# Side-chain swaps in an antibody against a HIRAN domain protein

The target was a HIRAN domain-containing protein from a marine sediment metagenome, and its sequence may represent just one domain. The site spanned helices, strands and loops, mixing hydrophobic and charged side chains.

Target: MSAIESAIVGIKFHPGSHDKLLETKDGEPVALVRQPDNKYDPNAVACEIDGQMCGFVPADQAKTLAPDIDAGRRVTATLHGYNKLTIEVKDEPDRAAAE

Starting antibody Fv: VH: EVKLHQSGAELVNPGASVKISCKAPGYNLFLYENEWVKQRPGHGLEWIGEIEPSYGMTNYNEKFKDKATFTADTSSNTAYMQLSSLTSDDSAVYYCAKNDLQYWGQGTTVTVSS VL: DIELTQSPSSMYASLGERVTITCKASQDVRRSLNWFQQKPGKSPKTLIYHSTKLMDGVPSRFSGSGSGQDYSLIISSLEFEDMGIYYCLQYYGSVDTFGGGTKLELK

Backbone model:
């Protein structure tokens, strides 16, 4: 289970986000940016495209992703269908470090 | 299938307030925005506004900003809309909706008596 | 607010007929437009999102088209269960707005 189907929420609350998502092609990368100082959710994971804030990963999925990101695991996301994400969480590249 | 369950019909006096609840059994309420829609008998649909419950962000149709207040309670997985200072114009069916309007509640009829 | 004007407000059509319902926006909504069906006594049901994309489980006789300010919902061959009221909605603006509805009745 290497992929999680997710979404971007809160799009309308960020200036320019709707237009940015309308112009972004399926398969384009979405940067997942941790906000540990977010006053409403210490697990918050922001979604950025070309450096532009577009919204958040839903809070209950962010709860599981934030520890993985904070632990240095490789977490990547790609956009499809305007506001849908495929998120992949990968193991550390070096399996020998576990020994 | 996910179904939104709304609280039951309300018969209320003018000037009173009501609070309509919306639960999503089997679906995490906080995954997507919760939206509210008004439908008066014989009229169309009016979008009241939305709440993003993870971070508490709200957006009200200006027409309803002094009428409706949205809240969400994470401990009970429930979204709420309070309607205040009720008049006969507020008599309607009110829907909650979720996930880009894919899932709709059954509606809550509010009747403001004379 | 962005206004949506639906046409016609009501119509009669026969089984098997091709039905077209239109929605005109007061400004470009960049295909940020959905179509809903509401049967008597029921909640609305989403048919089409983003102007042209069919929701899962919606019969293929339904389709959507349009861009800019002009959008259409098409039923290629009307069936008995298609009676009801059809609405468009735009979500491009900060405030979503619905069209006034089109009541579809069988002859």
């Amino acid at each position: 289970m290497s992929a999680i189907e997710s979404a971007i929420v809160g799009i309308k609350f960020h200036p320019g986000s709707h237009d940015k998502l309308l112009e972004t092609k399926d398969g384009e990368p979405v940067a997942l940016v941790r906000q540990p100082d977010n006053k409403y959710d210490p697990n918050a994971v922001a979604c950025e495209i070309d450096g532009q804030m577009c919204g958040f990963v839903p809070a209950d999925q962010a709860k599981t992703l934030a520890p993985d990101i904070d632990a240095g695991r490789r977490v990547t996301a790609t956009l499809h269908g305007y506001n849908k994400l495929t998120i992949e969480v990968k193991d550390e590249p070096d399996r020998a470090a576990a020994e | 299938e996910v179904k939104l369950h709304q609280s039951g019909a309300e018969l209320v006096n003018p000037g009173a307030s009501v609070k309509i609840s919306c639960k999503a059994p089997g679906y995490n309420l906080f995954l997507y925005e919760n939206e509210w829609v008004k439908q008066r008998p014989g009229h169309g649909l009016e979008w009241i506004g939305e709440i993003e419950p993870s971070y508490g962000m709200t957006n009200y149709n200006e027409k309803f900003k002094d009428k409706a207040t949205f809240t969400a309670d994470t401990s009970s997985n429930t979204a709420y809309m309070q309607l205040s200072s009720l008049t006969s114009d507020d008599s309607a069916v009110y829907y909650c909706a979720k996930n880009d309007l894919q899932y709709w509640g059954q509606g809550t009829t509010v009747t403001v008596s004379s | 607010d962005i206004e949506l004007t639906q046409s016609p407000s009501s119509m009669y059509a026969s089984l098997g007929e091709r039905v077209t319902i239109t929605c005109k926006a007061s400004q470009d909504v960049r295909r940020s437009l959905n179509w809903f069906q509401q049967k008597p006594g029921k909640s609305p049901k989403t048919l089409i999102y983003h102007s042209t994309k069919l929701m899962d489980g919606v019969p293929s006789r339904f389709s959507g088209s349009g861009s800019g300010q002009d959008y259409s919902l098409i039923i290629s061959s009307l069936e008995f269960e298609d009676m009801g009221i059809y609405y468009c909605l735009q979500y491009y603006g900060s405030v979503d707005t619905f069209g006034g509805g089109t009541k579809l009745e069988l002859k």

All structures were modeled, so every binding effect here is a prediction rather than a measurement. H: and L: mark the antibody's heavy and light chains, and unprefixed residues belong to the target. Numbering runs sequentially along each chain. Each variant was compared with the working design, the best up to that point.

## 1. L:p.Ser32Ile and L:p.Asp96Asn

L:Ser32 hydrogen-bonded to His18, and L:Asp96 formed a salt bridge with Lys12. The variant ranked better and became the working design. L:Ile32 packed against Leu22 and Tyr82, and L:Asn96 hydrogen-bonded to Lys12, which gained a salt bridge with H:Glu50. Hydrophobic packing may have helped, though neither swap was tested alone.

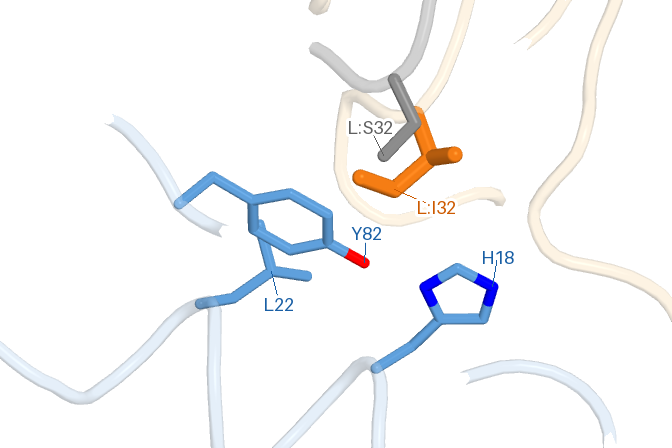
L:p.Ser32Ile near His18, Leu22 and Tyr82, with the old side chain gray, the new one orange and target residues blue. The close-ups each come from a single predicted structure, whose polar contacts are dashed; the text follows the consensus of the predictions, so the two can differ.

## 2. H:p.Leu31Arg and H:p.Tyr32Phe

H:Leu31 grazed Ala7, Val9 and Pro58, while H:Tyr32 rested on Ala7. The ranking was essentially unchanged, so the working design stayed. H:Arg31 packed against Pro58 and Gln61 and formed a salt bridge with Asp60, but H:Phe32 only brushed Val9 and Asn83. Gains and losses may have canceled.

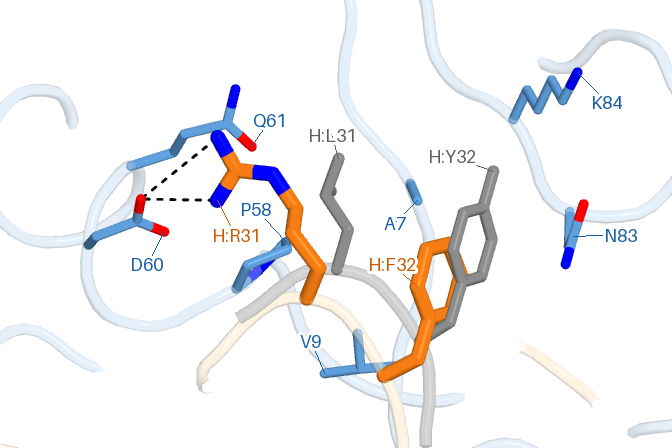
H:p.Leu31Arg and H:p.Tyr32Phe near Ala7, Val9, Pro58, Asp60, Gln61 and Asn83.

## 3. H:p.Ser54Arg

H:Ser54 lay against Ala59 and hydrogen-bonded to its backbone. This swap was predicted to weaken binding greatly and was dropped. No reliable pose emerged; arginine was perhaps too bulky for a spot so close to the target's backbone.

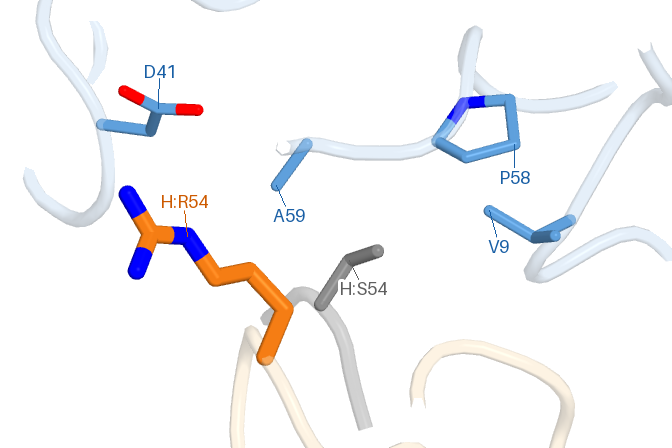
H:p.Ser54Arg near Val9, Asp41, Pro58 and Ala59.

## 4. H:p.Ser54Gly

The same serine, with its hydrogen bond to Ala59, was replaced by glycine. The model predicted a large boost to binding, and the swap entered the working design. H:Gly54 scarcely met Ala59, but H:Tyr55 gained packing against Ala44 and Pro58. H:Tyr27 reached Asp60 as H:Asn28 and H:Phe30 left it. Removing the side chain probably let the loop settle closer, consistent with the arginine result.

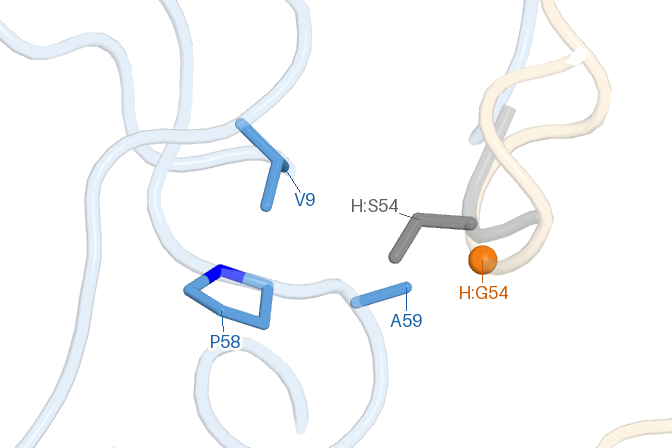
H:p.Ser54Gly near Val9, Pro58 and Ala59.

## 5. H:p.Tyr55Phe and L:p.Arg30Ser

H:Tyr55 nestled among Tyr40, Asp41, Ala44, Phe56, Pro58 and Ala59 and hydrogen-bonded to the Val57 backbone. L:Arg30 formed a salt bridge with Asp19. The pair ranked worse and was discarded. H:Phe55, lacking the hydroxyl, lost the hydrogen bond and retained only Asp41, Phe56 and Ala59. L:Ser30 offered Asp19 a hydrogen bond but no charge. Either loss could have mattered.

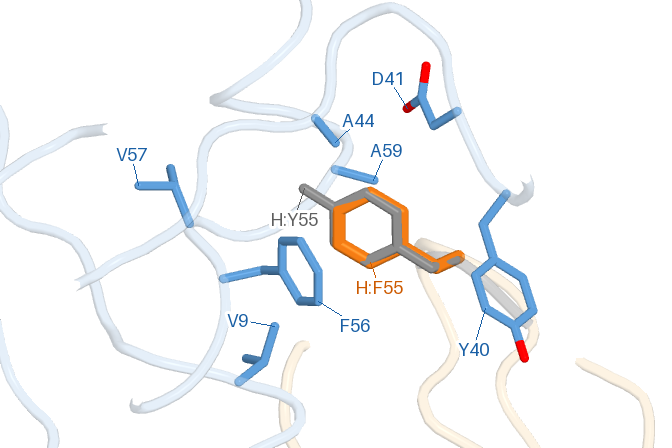
H:p.Tyr55Phe near Tyr40, Asp41, Ala44, Phe56, Val57 and Ala59.

## 6. H:p.Tyr55Ala and L:p.Arg30Lys

Again the swaps replaced the tyrosine bonded to Val57 and the arginine paired with Asp19. By the model, this variant was far less likely to bind, and it was set aside. Its pose was uncertain. Lysine preserved the charge whereas alanine removed a whole ring, making the heavy-chain swap the likelier cause.

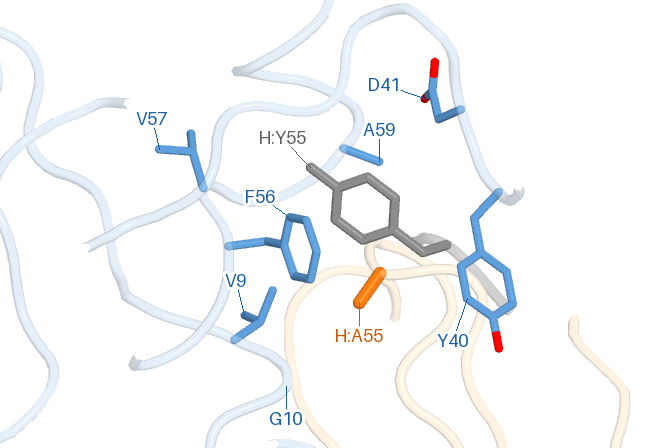
H:p.Tyr55Ala, laid onto the earlier design's pose, near Tyr40, Asp41, Phe56, Val57 and Ala59.

## 7. H:p.Glu33Asn and L:p.Ser94Trp

H:Glu33 hydrogen-bonded to the Gly10 backbone, and the backbone of L:Ser94 did so to Lys12. Predicted binding diminished sharply, and neither swap was kept. The shorter H:Asn33 hardly reached Gly10, while L:Trp94 packed against Lys12 and Phe13. The added bulk apparently could not replace the hydrogen bonds, or was itself disruptive.

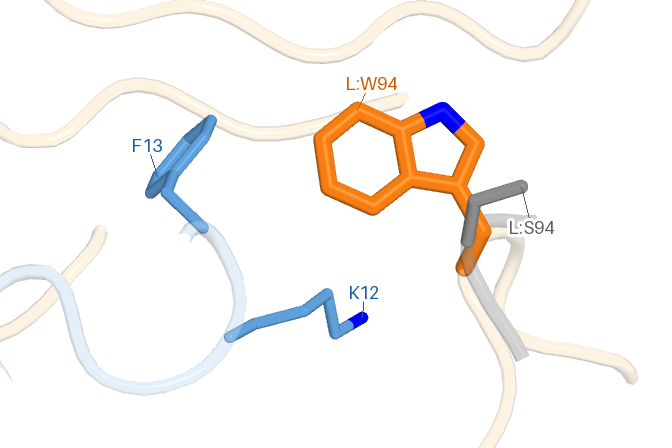
L:p.Ser94Trp beside Lys12 and Phe13.

## 8. H:p.Phe30Asn

H:Phe30 had no consistent target contact in the working design. The variant ranked worse and went no further. H:Asn30 had none either, although L:Ile32 moved from His18 to Tyr82. The contacts offered no clear explanation; the ring may have supported its own loop.

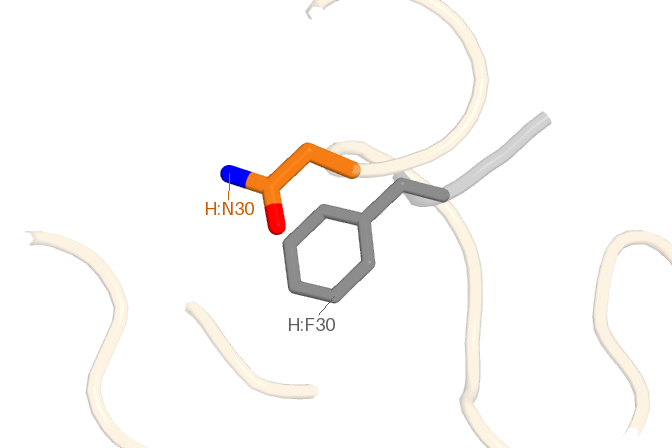
H:p.Phe30Asn, with no target residue close enough to draw.

## 9. H:p.Tyr27Met and H:p.Thr58Leu

H:Tyr27 lay against Asp60, and H:Thr58 skimmed Phe13. Together the swaps were predicted to weaken binding and were rejected. Both new residues made much the same contacts, but the L:Ser94 backbone lost its hydrogen bond to Lys12, hinting at an indirect effect.

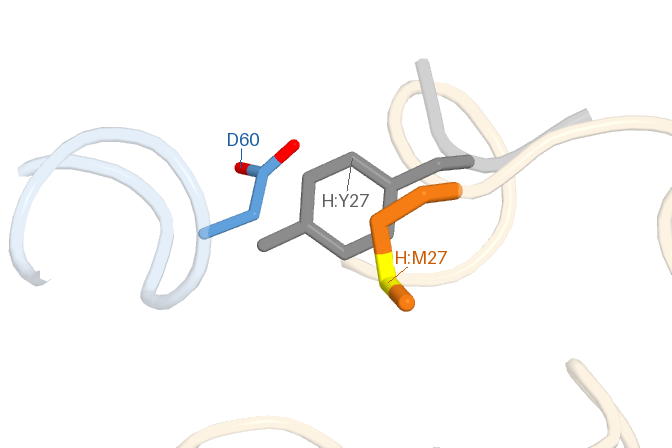
H:p.Tyr27Met beside Asp60, with the old binder laid onto the new pose.

## 10. H:p.Glu33Leu and L:p.Tyr92Met

H:Glu33 held the Gly10 backbone, whereas L:Tyr92 only grazed Asp19. This variant ranked far worse and was abandoned. The model could not place it with confidence. A leucine side chain cannot hydrogen-bond, so losing the Gly10 link was a plausible cause, though not an isolated one.

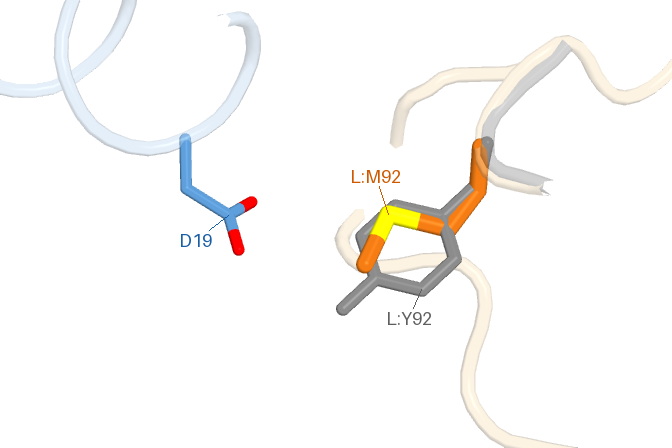
L:p.Tyr92Met beside Asp19, laid onto the earlier design's pose.

## 11. H:p.Tyr32Val and H:p.Asn59Ser

H:Tyr32 covered Ala7, and H:Asn59 leaned on Phe13. The model found binding much less likely, so the working design stood. H:Val32 left Ala7 and only brushed Val9. H:Ser59 still met Phe13, but H:Glu50 no longer did. Since phenylalanine was tolerated in variant 2, H:32 may need a ring, although both variants carried a second swap.

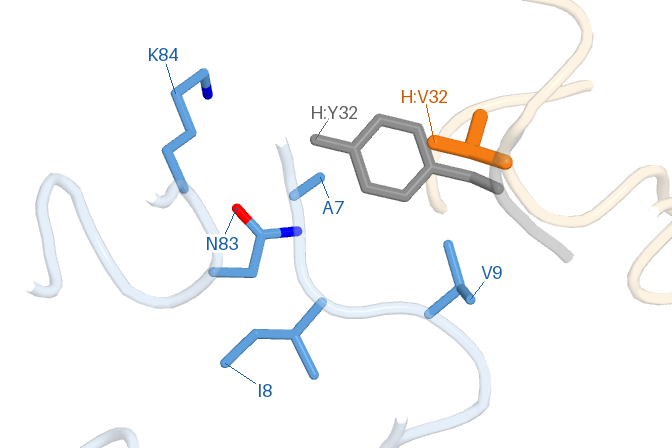
H:p.Tyr32Val near Ala7, Ile8, Val9, Asn83 and Lys84.

## 12. L:p.Tyr91Asp

L:Tyr91 packed against His18. Its replacement ranked worse and was not retained. L:Asp91 formed a salt bridge with Lys12 and a backbone hydrogen bond to His18, while L:Ser94 lost its bond to Lys12. The new polar contacts seemingly did not repay the lost aromatic packing, perhaps because burying a charge is costly.

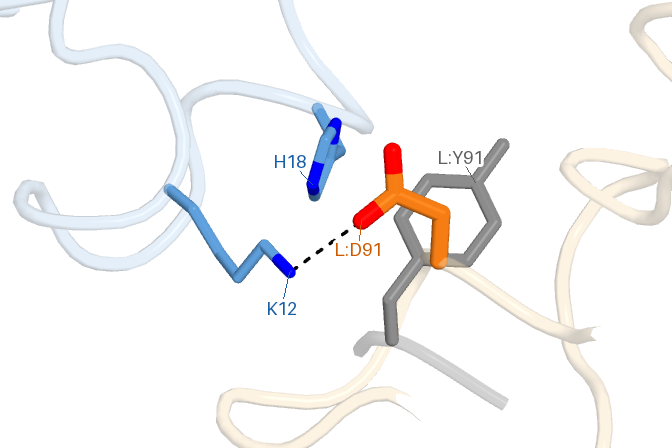
L:p.Tyr91Asp beside Lys12 and His18.

## 13. H:p.Met57Val

H:Met57 touched Phe13, Tyr40 and Phe56. Valine was predicted to diminish binding severely, so methionine stayed. H:Val57 reached only Phe13, the pose shifted, and H:Tyr55 lost Ala44. A short, branched side chain probably could not span this aromatic patch as flexible methionine had.

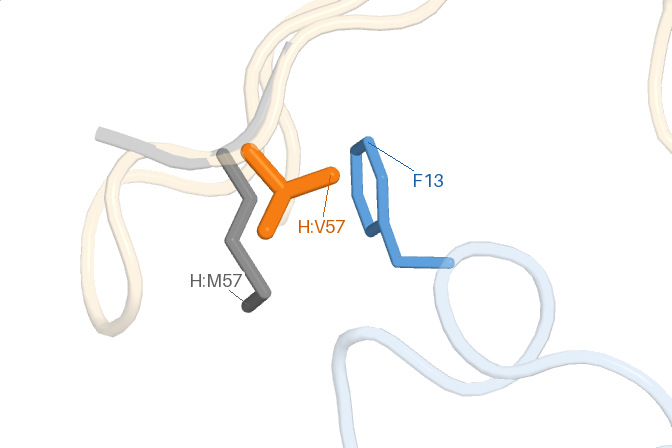
H:p.Met57Val beside Phe13, with the old binder laid onto the new pose.

## 14. H:p.Leu31Asp

H:Leu31 now rested on Pro58. The variant was less likely to bind, by the model, and was dropped. H:Asp31 scarcely reached Val9, and H:Tyr32 lost Ala7. An acid may have suited this nonpolar surface near Asp60 poorly, whereas arginine in variant 2 could both pack and pair with that charge.

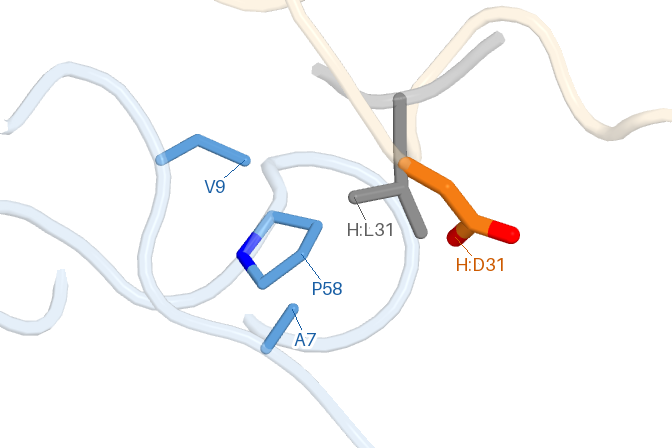
H:p.Leu31Asp near Ala7, Val9 and Pro58.

## 15. H:p.Glu33Lys and L:p.Tyr91Leu

H:Glu33 bonded to the Gly10 backbone, and L:Tyr91 lay against His18. The pair ranked far below the working design and was discarded. H:Lys33 found no stable partner, and L:Leu91 only skimmed Lys12 and His18. Losing both the hydrogen bond and the ring probably hurt, but their shares could not be separated.

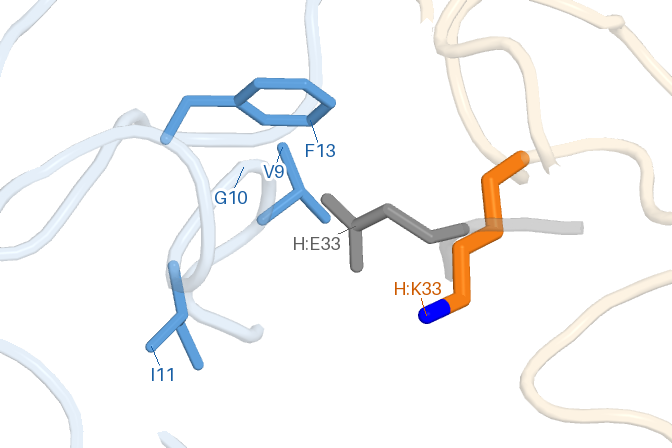
H:p.Glu33Lys near Val9, Gly10, Ile11 and Phe13.

## 16. H:p.Leu101Phe and L:p.Arg30Lys

H:Leu101 had no lasting target contact, while L:Arg30 packed against Asp19 and formed a salt bridge with it. These swaps were predicted to strengthen binding, and both were kept. H:Phe101 also stayed off the target, and L:Lys30 touched Asp19 without the salt bridge. Elsewhere, new packing joined H:Leu31 to Val9, H:Glu33 to Gly10 and H:Glu50 to Lys12. The benefit may have been indirect, and neither swap could be credited alone. Lysine's acceptance here further implicated H:Ala55 in variant 6.

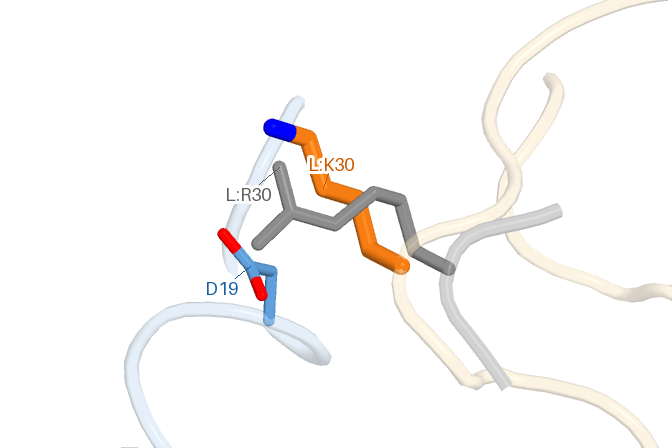
L:p.Arg30Lys beside Asp19.

## The final design and what the target wants

Variant 16 was the overall best, ranking far better than the start with a confidently predicted interface. It carried H:p.Ser54Gly, H:p.Leu101Phe, L:p.Arg30Lys, L:p.Ser32Ile and L:p.Asp96Asn.

Final sequence: VH: EVKLHQSGAELVNPGASVKISCKAPGYNLFLYENEWVKQRPGHGLEWIGEIEPGYGMTNYNEKFKDKATFTADTSSNTAYMQLSSLTSDDSAVYYCAKNDFQYWGQGTTVTVSS VL: DIELTQSPSSMYASLGERVTITCKASQDVKRILNWFQQKPGKSPKTLIYHSTKLMDGVPSRFSGSGSGQDYSLIISSLEFEDMGIYYCLQYYGSVNTFGGGTKLELK

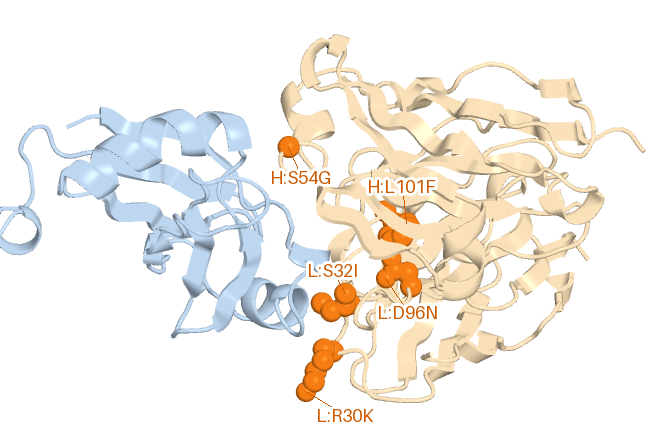
The final complex, with the target pale blue, the binder pale orange and side chains that differ from the start as orange spheres.

The predictions favored a close-fitting second heavy-chain binding loop: glycine at H:54, tyrosine at H:55 to reach the Val57 backbone, and long, flexible methionine at H:57 across Phe13, Tyr40 and Phe56. They also favored glutamate at H:33 for the Gly10 backbone and a ring at H:32 near Ala7, although that evidence came from paired swaps.

On the light chain, the preferred designs placed an aromatic L:91 against His18, a hydrophobic L:32 near His18 and Leu22, and a basic L:30 beside Asp19. Lys12 was held by hydrogen bonds from L:Asn96 and the neighboring loop backbone, plus a salt bridge from H:Glu50.

The predictions argued against bulk at H:54, shortening H:55 or H:57, acids at H:31 or L:91, and replacing H:Phe30 with a small polar residue. A new salt bridge did not guarantee a better rank; preserving packing and backbone hydrogen bonds appeared to matter more.